Target, the bacterial UPF0434 protein HPKKFMNG_03024: MAETANTVDPELLALLVCPLSRRPLVQVGDRLLCYESRKAYRIEDGIPIMLVEEATDIPESELPDPYKGKPAVTSPEPYPAE

Starting nanobody (both chains numbered sequentially): QVQLQESGGGLVQPGGSLRLSCAASGSSAILSIMGWYRQTPGNQRELVATISSRGTTRYADSLKGRFTISRENAENTVYLQMNSLKPEDTAIYYCKYLALTYSLETEYYWGQGTQVTVSS

The predicted pose of the binder on its target:
């Protein structure tokens, strides 16, 4: 798998959100991950393939500790009260 | 709505050439990839070639050198030049359009397909 051909432009990445949860995405290898929704999205020639129907699930073992044991966010939520 | 207009298929003798075209209309994209996949009876669609709006090309390994993809971004039109055609190239060729829109959403569309037949 060609690791460098699928890098999303960092300035673009900073603007993207998960299509399911509307939460931030991070790039790990050749995928975009939303740890809050537990969805991973592929990248094709630098284009994020942010389609929920093509997303895969992030296994619990691959989540960073703050996200382990928490329910996946499956909808855009209103801005929470402070 | 995006619409894809495919053309250029048909019947050709082995060793011949065809040029496919696909024009996309009704979309506004930050980045896009266009290209062709092909399908033979009893099999899944397989990659033939793609080209991004940045000019990056990809080819199925077995087709590199015989097929050339090119793109005219101003008209959202992609062309596939197919040379040295062989009977195993017989398939329905489908245009695919994939884009990141200005709304920061991913969309994709398939064309209706065009038949390419390589036969004596």
């Amino acid at each position: 798998m060609a690791e460098t051909a699928n890098t999303v432009d960092p300035e673009l990445l900073a603007l993207l959100v998960c299509p399911l949860s509307r939460r931030p995405l991070v790039q790990v290898g050749d995928r975009l991950l939303c740890y809050e929704s537990r969805k991973a999205y592929r990248i094709e020639d630098g284009i994020p393939i942010m389609l929920v129907e093509e997303a895969t699930d992030i296994p619990e073992s691959e989540l960073p500790d703050p996200y382990k044991g928490k329910p996946a966010v499956t909808s855009p939520e209103p801005y929470p009260a402070e | 709505q995006v619409q894809l207009q495919e053309s250029g298929g048909g019947l050709v003798q082995p060793g011949g050439s065809l040029r496919l075209s696909c024009a996309a209309s009704g979309s506004s994209a930050i980045l896009s990839i266009m290209g062709w996949y092909r399908q033979t009876p009893g099999n899944q669609r397989e990659l033939v070639a793609t080209i991004s709006s940045r000019g990056t090309t990809r080819y199925a390994d077995s087709l590199k050198g015989r097929f050339t993809i090119s793109r005219e971004n101003a008209e959202n039109t992609v062309y596939l030049q197919m040379n040295s055609l062989k009977p195993e190239d017989t398939a329905i060729y489908y245009c695919k359009y994939l884009a990141l829109t200005y709304s920061l959403e991913t969309e994709y569309y398939w064309g209706q397909g065009t038949q390419v037949t390589v036969s004596s």

All structures and binding effects were computed rather than measured.

## Variant 1

R54V replaced an arginine hydrogen-bonded to the backbone of target Asp45, and T106L a threonine bonded to the backbone of target Pro48 and Met50. Predicted affinity fell sharply, and no reliable pose emerged. Neither new side chain can hydrogen-bond, a possible cause.

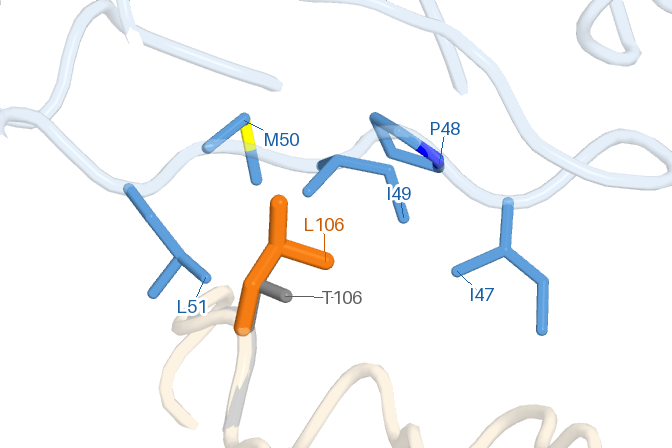
T106L overlaid on the earlier pose near target Pro48 and Met50 (old side chain gray, new orange, target blue). These views use one predicted model apiece and draw its polar contacts as dashes; a bond that most other predictions lack is treated as absent in the text.

## Variant 2

R54M removed the same arginine, while Y108F took the hydroxyl from a tyrosine resting against target Leu51. The modelled interface deteriorated severely, with no dependable placement. Losing Arg54 was common to both variants so far, but either replacement could have been responsible.

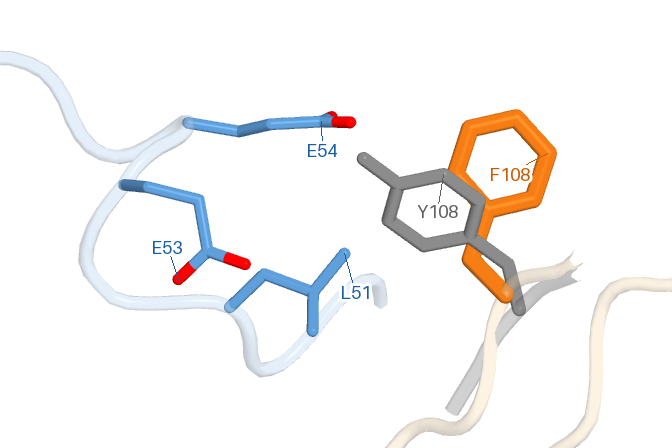
Y108F beside target Leu51, Glu53 and Glu54.

## Variant 3

I33L altered a CDR1 residue touching target Glu44 and Ile47, and Y108D removed the ring beside target Leu51. The pair was predicted to be tolerated, with little change, and the starting design remained the incumbent. Leu33 kept only Glu44; Asp108 still touched Leu51 but approached the like-charged target Glu53 and Glu54. Binder Arg54 lost its backbone bond, perhaps offset by a new salt bridge from binder Arg58 to Glu44.

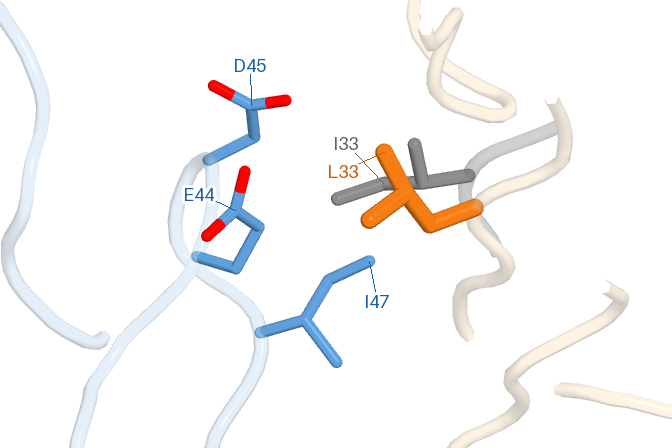
I33L near target Glu44, Asp45 and Ile47.

## Variant 4

S32I enlarged a serine that grazed target Ile47, and I33W enlarged its neighbour, which lay against target Glu44 and Ile47. The modelled interaction became much weaker, without a credible pose. The added bulk may have crowded this target loop.

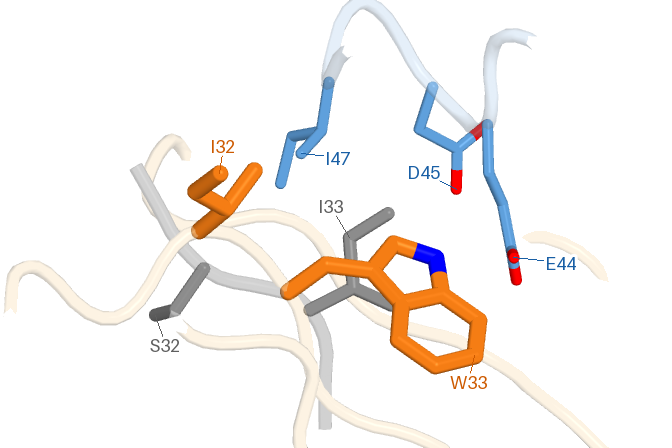
I33W and S32I overlaid on the earlier pose near target Glu44 and Ile47.

## Variant 5

I33L, at the contact with target Glu44 and Ile47, was paired with L98H, at a CDR3 leucine packed against target Ile49. This was predicted to be highly damaging, and the placement was uncertain. Since I33L had been tolerated in another pairing, the likelier cause was a polar histidine facing a hydrophobic side chain.

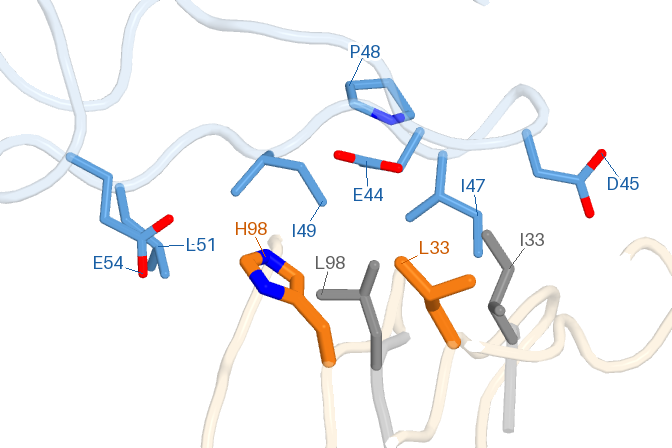
I33L and L98H near target Glu44, Ile47 and Ile49.

## Variant 6

R58G removed an arginine with no persistent target contact, and L98K replaced the leucine against target Ile49. Predicted affinity dropped steeply, and no convincing complex formed. Burying a charge against Ile49 would be costly, though glycine may also have loosened the binder's backbone.

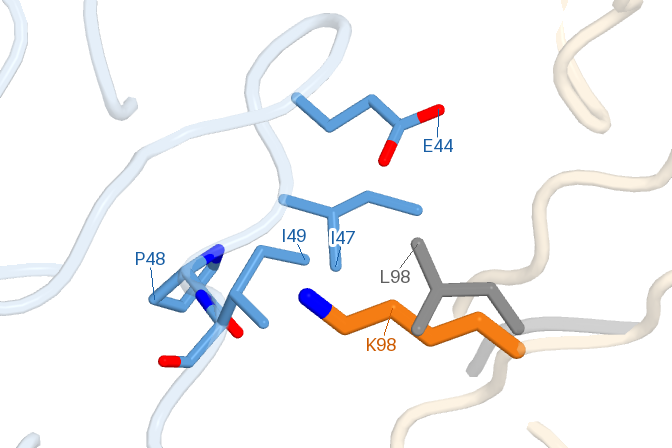
L98K overlaid on the earlier pose near target Ile47 and Ile49.

## Variant 7

T56N changed a CDR2 threonine touching target Asp45, and L100F a leucine lying against target Leu12 and Pro48. The modelled interface improved, and this variant became the incumbent. Asn56 added a hydrogen bond to Asp45, while Phe100 kept the old contacts and reached target Leu16 and Met50. Either the amide's fit to the carboxylate or the broader hydrophobic packing could have helped.

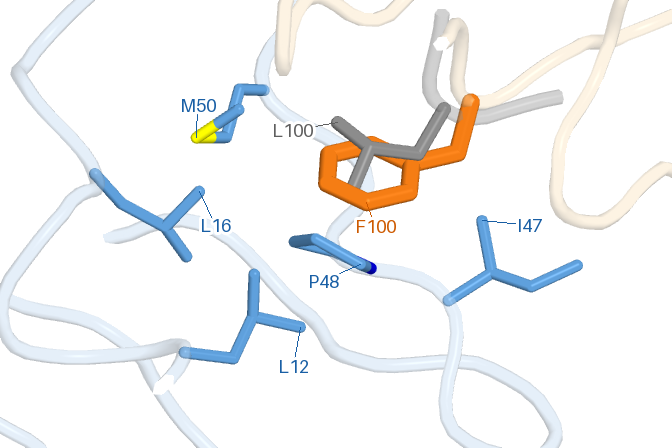
L100F among target Leu12, Leu16, Pro48 and Met50.

## Variant 8

I33Y put a ring where isoleucine met target Glu44 and Ile47, and N56K replaced the asparagine bonded to target Asp45. The modelled interaction got far weaker, leaving no trustworthy pose. As with tryptophan, position 33 may have lacked room, and lysine's charge did not rescue the pair.

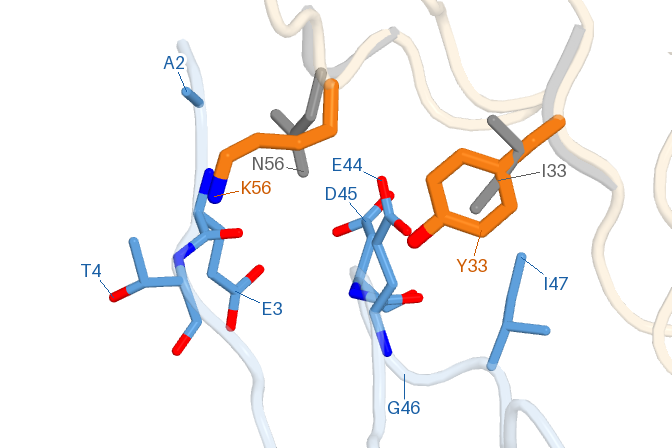
I33Y and N56K overlaid on the earlier pose near target Glu44, Asp45 and Ile47.

## Variant 9

L31I reshaped a leucine touching target Ile47. Y108W replaced a tyrosine that, in the incumbent, contacted target Leu51 and hydrogen-bonded to target Glu53. Predicted affinity fell a long way. Ile31 and Trp108 kept the Ile47 and Leu51 contacts, but the Glu53 bond vanished, as did a salt bridge from binder Lys96 to target Glu54. These polar losses may have contributed.

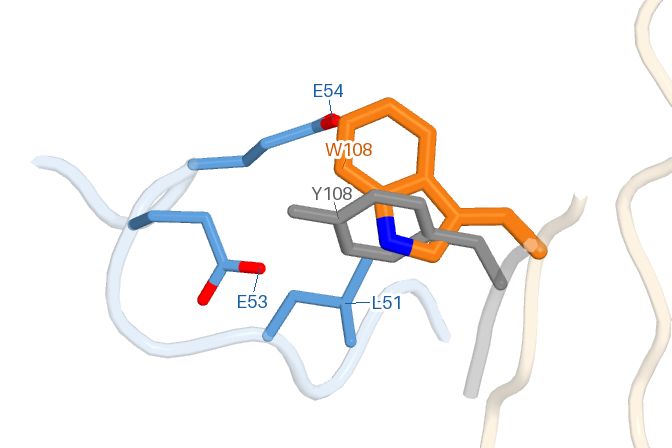
Y108W beside target Leu51, Glu53 and Glu54.

## Variant 10

T50R lengthened a threonine that only brushed target Glu44, and R54Y replaced the arginine bonded to the backbone of target Asp45. The modelled interface deteriorated. Arg50 formed a salt bridge with Glu44, but Tyr54 scarcely reached Asp45; the new charge pair apparently could not make up for that loss.

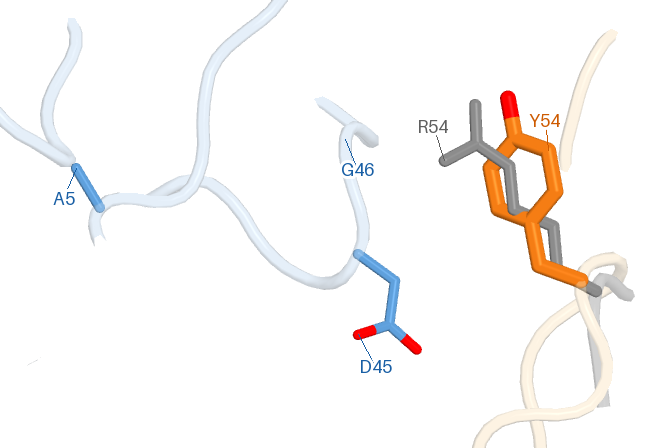
R54Y near target Ala5, Asp45 and Gly46.

## Variant 11

N56V removed the amide bonded to target Asp45, and T106I the threonine bonded to the backbone of target Pro48 and Met50. The combination was predicted to be severely damaging. Val56 still touched Asp45, and Ile106 lay along target Pro48 to Leu51, but both positions lost their hydrogen bonds. Packing alone seemed a poor substitute.

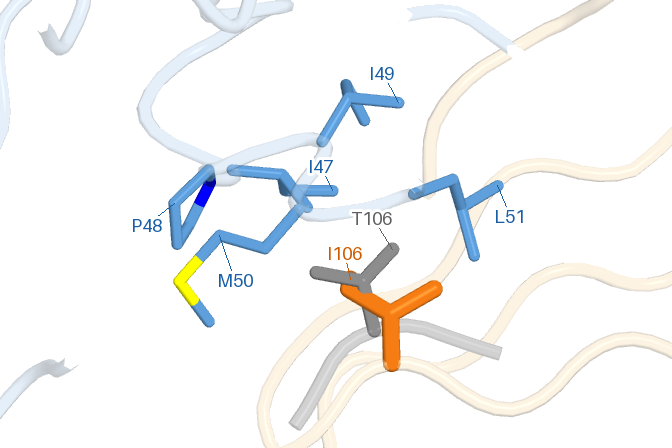
T106I along target Pro48, Ile49, Met50 and Leu51.

## Variant 12

L98K again placed lysine at the contact with target Ile49, and Y108H replaced the tyrosine meeting target Leu51 and Glu53. Predicted affinity plunged, with no settled pose. Both lysine variants had now fared badly with different partners, suggesting that position 98 needed a nonpolar side chain.

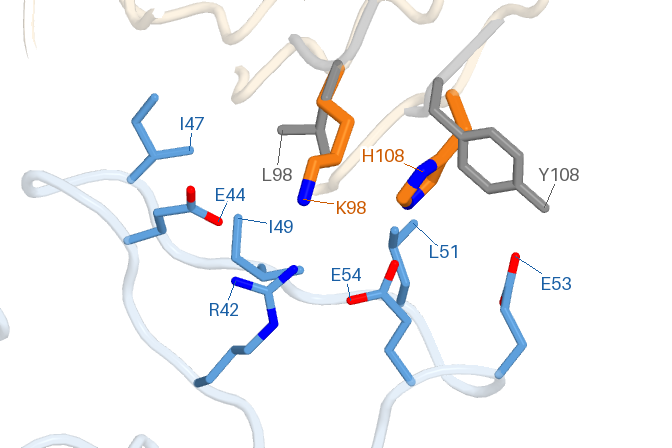
L98K and Y108H overlaid on the earlier pose near target Ile49, Leu51 and Glu53.

## Variant 13

S32R enlarged the serine at the edge of target Ile47, and S52T added a methyl group to a serine hydrogen-bonded to target Asp45. The modelled interaction weakened greatly, and the binder could not be placed reliably. Crowding at either position was plausible.

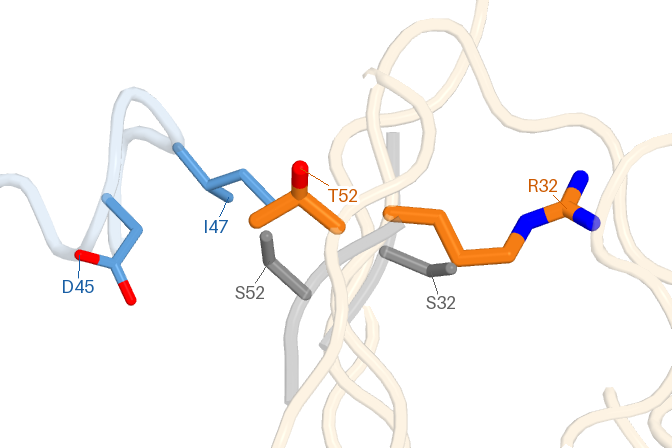
S52T and S32R near target Asp45 and Ile47.

## Variant 14

I33T put a small polar residue where isoleucine touched target Glu44 and Ile47. F100L restored leucine in place of the ring against target Leu12, Leu16, Pro48 and Met50. Predicted affinity rose, giving a new incumbent that retained Asn56.

Thr33 hydrogen-bonded to the backbone of target Asp45 while still touching Ile47, and Leu100 gave up only Met50. The pose shifted: binder Leu31 moved from Ile47 to Leu12, Asn56 met target Ala5, and Arg58 formed a salt bridge with Asp45 as Ser52 left it. The new hydroxyl may have favored this arrangement, though its effect was not isolated.

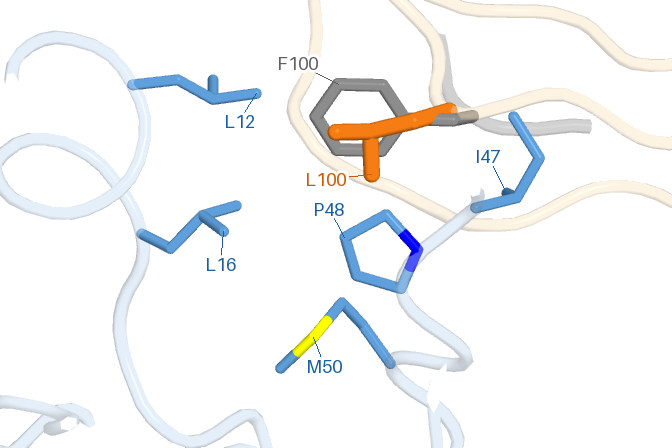
F100L among target Leu12, Leu16, Pro48 and Met50.

## Variant 15

L104I changed the branching of a leucine against target Leu15 and Leu16, and T106K replaced the threonine bonded to the backbone of target Pro48 and Met50. The modelled interface deteriorated badly, yielding no reliable pose. Lysine was probably too long to reproduce threonine's close backbone pairing.

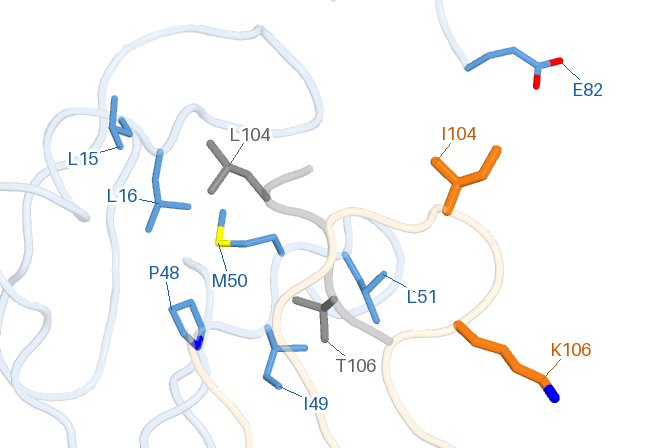
T106K and L104I overlaid on the earlier pose near target Leu15, Leu16, Pro48 and Met50.

## Variant 16

L104F brought a ring to the contact with target Leu15 and Leu16, and T106M removed the hydroxyl beside target Pro48 and Met50. These replacements were predicted to be very damaging, and the pose was again unresolved. Every larger residue at 106 had accompanied a steep decline, so Phe104 could not be judged separately.

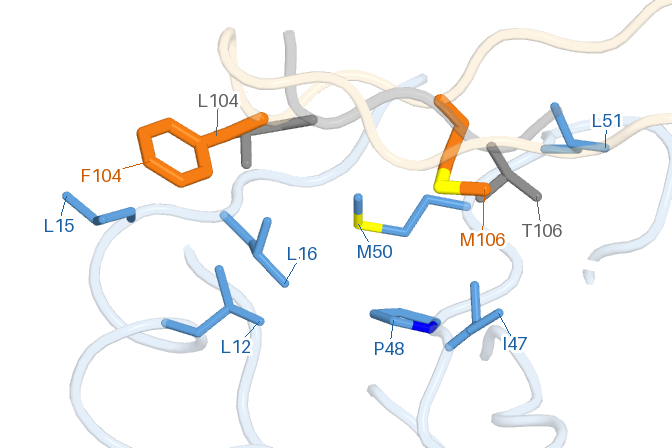
T106M and L104F near target Leu15, Leu16, Pro48 and Met50.

## Variant 17

S32Y enlarged the serine grazing target Ile47, and L100M replaced the leucine against target Leu12, Leu16 and Pro48. The modelled interaction got weaker. Tyr32 hardly engaged the target, and Met100 kept leucine's partners. Binder Thr33 lost Ile47 and Arg54 lost a backbone bond to target Ala5, while Tyr37 gained a bond to target Glu44. These mixed changes gave no clear explanation.

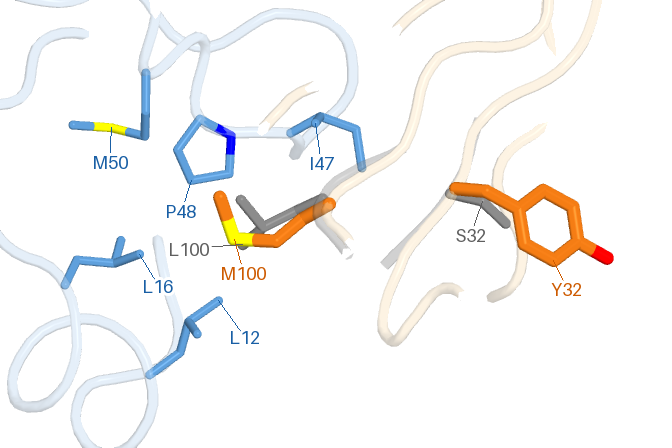
L100M and S32Y with target Leu12, Leu16, Ile47 and Pro48.

## Variant 18

R54I replaced an arginine by then bonded to the backbone of target Ala5 and Thr7, and T106A trimmed the threonine bonded to target Pro48 and Met50. Predicted affinity fell. Ile54 made no lasting contact. Ala106 kept a backbone-to-backbone bond with Met50 but lost Pro48, and binder Leu104 slipped off target Leu15. Alanine's small size may explain why the pose survived despite the missing bonds.

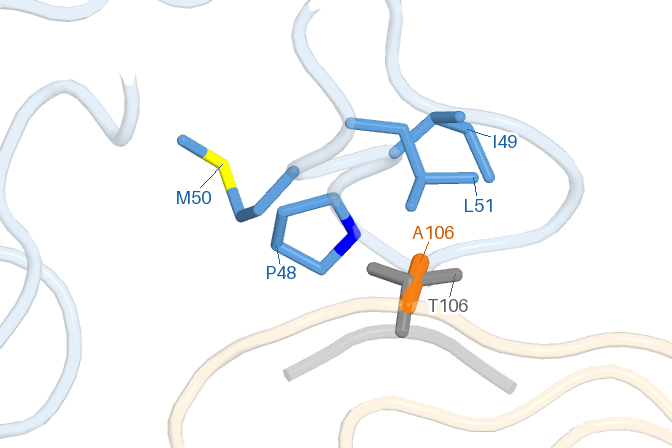
T106A along target Pro48, Ile49, Met50 and Leu51.

## What the predictions favor

Variant 14 was the best overall. Differing from the start only by I33T and T56N, it had much higher predicted affinity and a confidently modelled interface.

Final sequence: QVQLQESGGGLVQPGGSLRLSCAASGSSAILSTMGWYRQTPGNQRELVATISSRGNTRYADSLKGRFTISRENAENTVYLQMNSLKPEDTAIYYCKYLALTYSLETEYYWGQGTQVTVSS

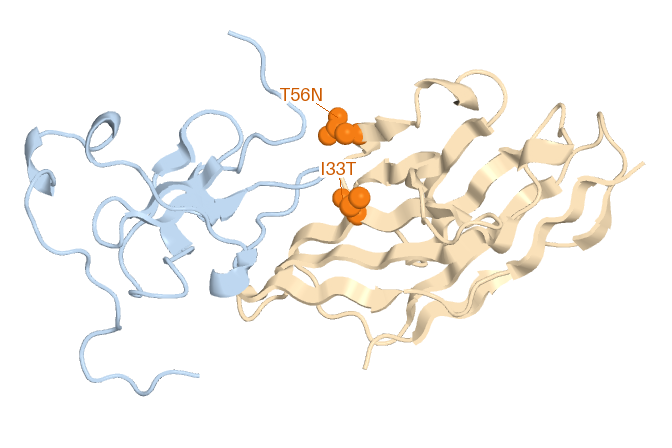
The final complex, with the target pale blue, the binder pale orange and the side chains changed from the start as orange spheres.

The predictions favor a hydrophobic CDR3 surface: binder Leu98 against target Ile47 and Ile49, Leu100 against target Leu12, Leu16 and Pro48, and Leu104 against target Leu15 and Leu16. Leu31 in CDR1 adds packing on Leu12. Position 100 also accommodated phenylalanine.

Around that surface, they favor polar groups that reach the target's backbone: binder Thr106 to Pro48 and Met50, Thr33 to Asp45, and Arg54 to Ala5 and Thr7, with Asn56 alongside Ala5. The target's acidic loop is matched by binder Thr50 and Arg58 at Asp45, and Lys96 at Glu44.

They argue against bulk at binder positions 32 and 106, aromatic rings at 33, polar or charged residues at 98, and giving up Arg54. Because replacements always came in pairs, these preferences remain inferences, best supported where a pattern recurred, as at 54, 98 and 106.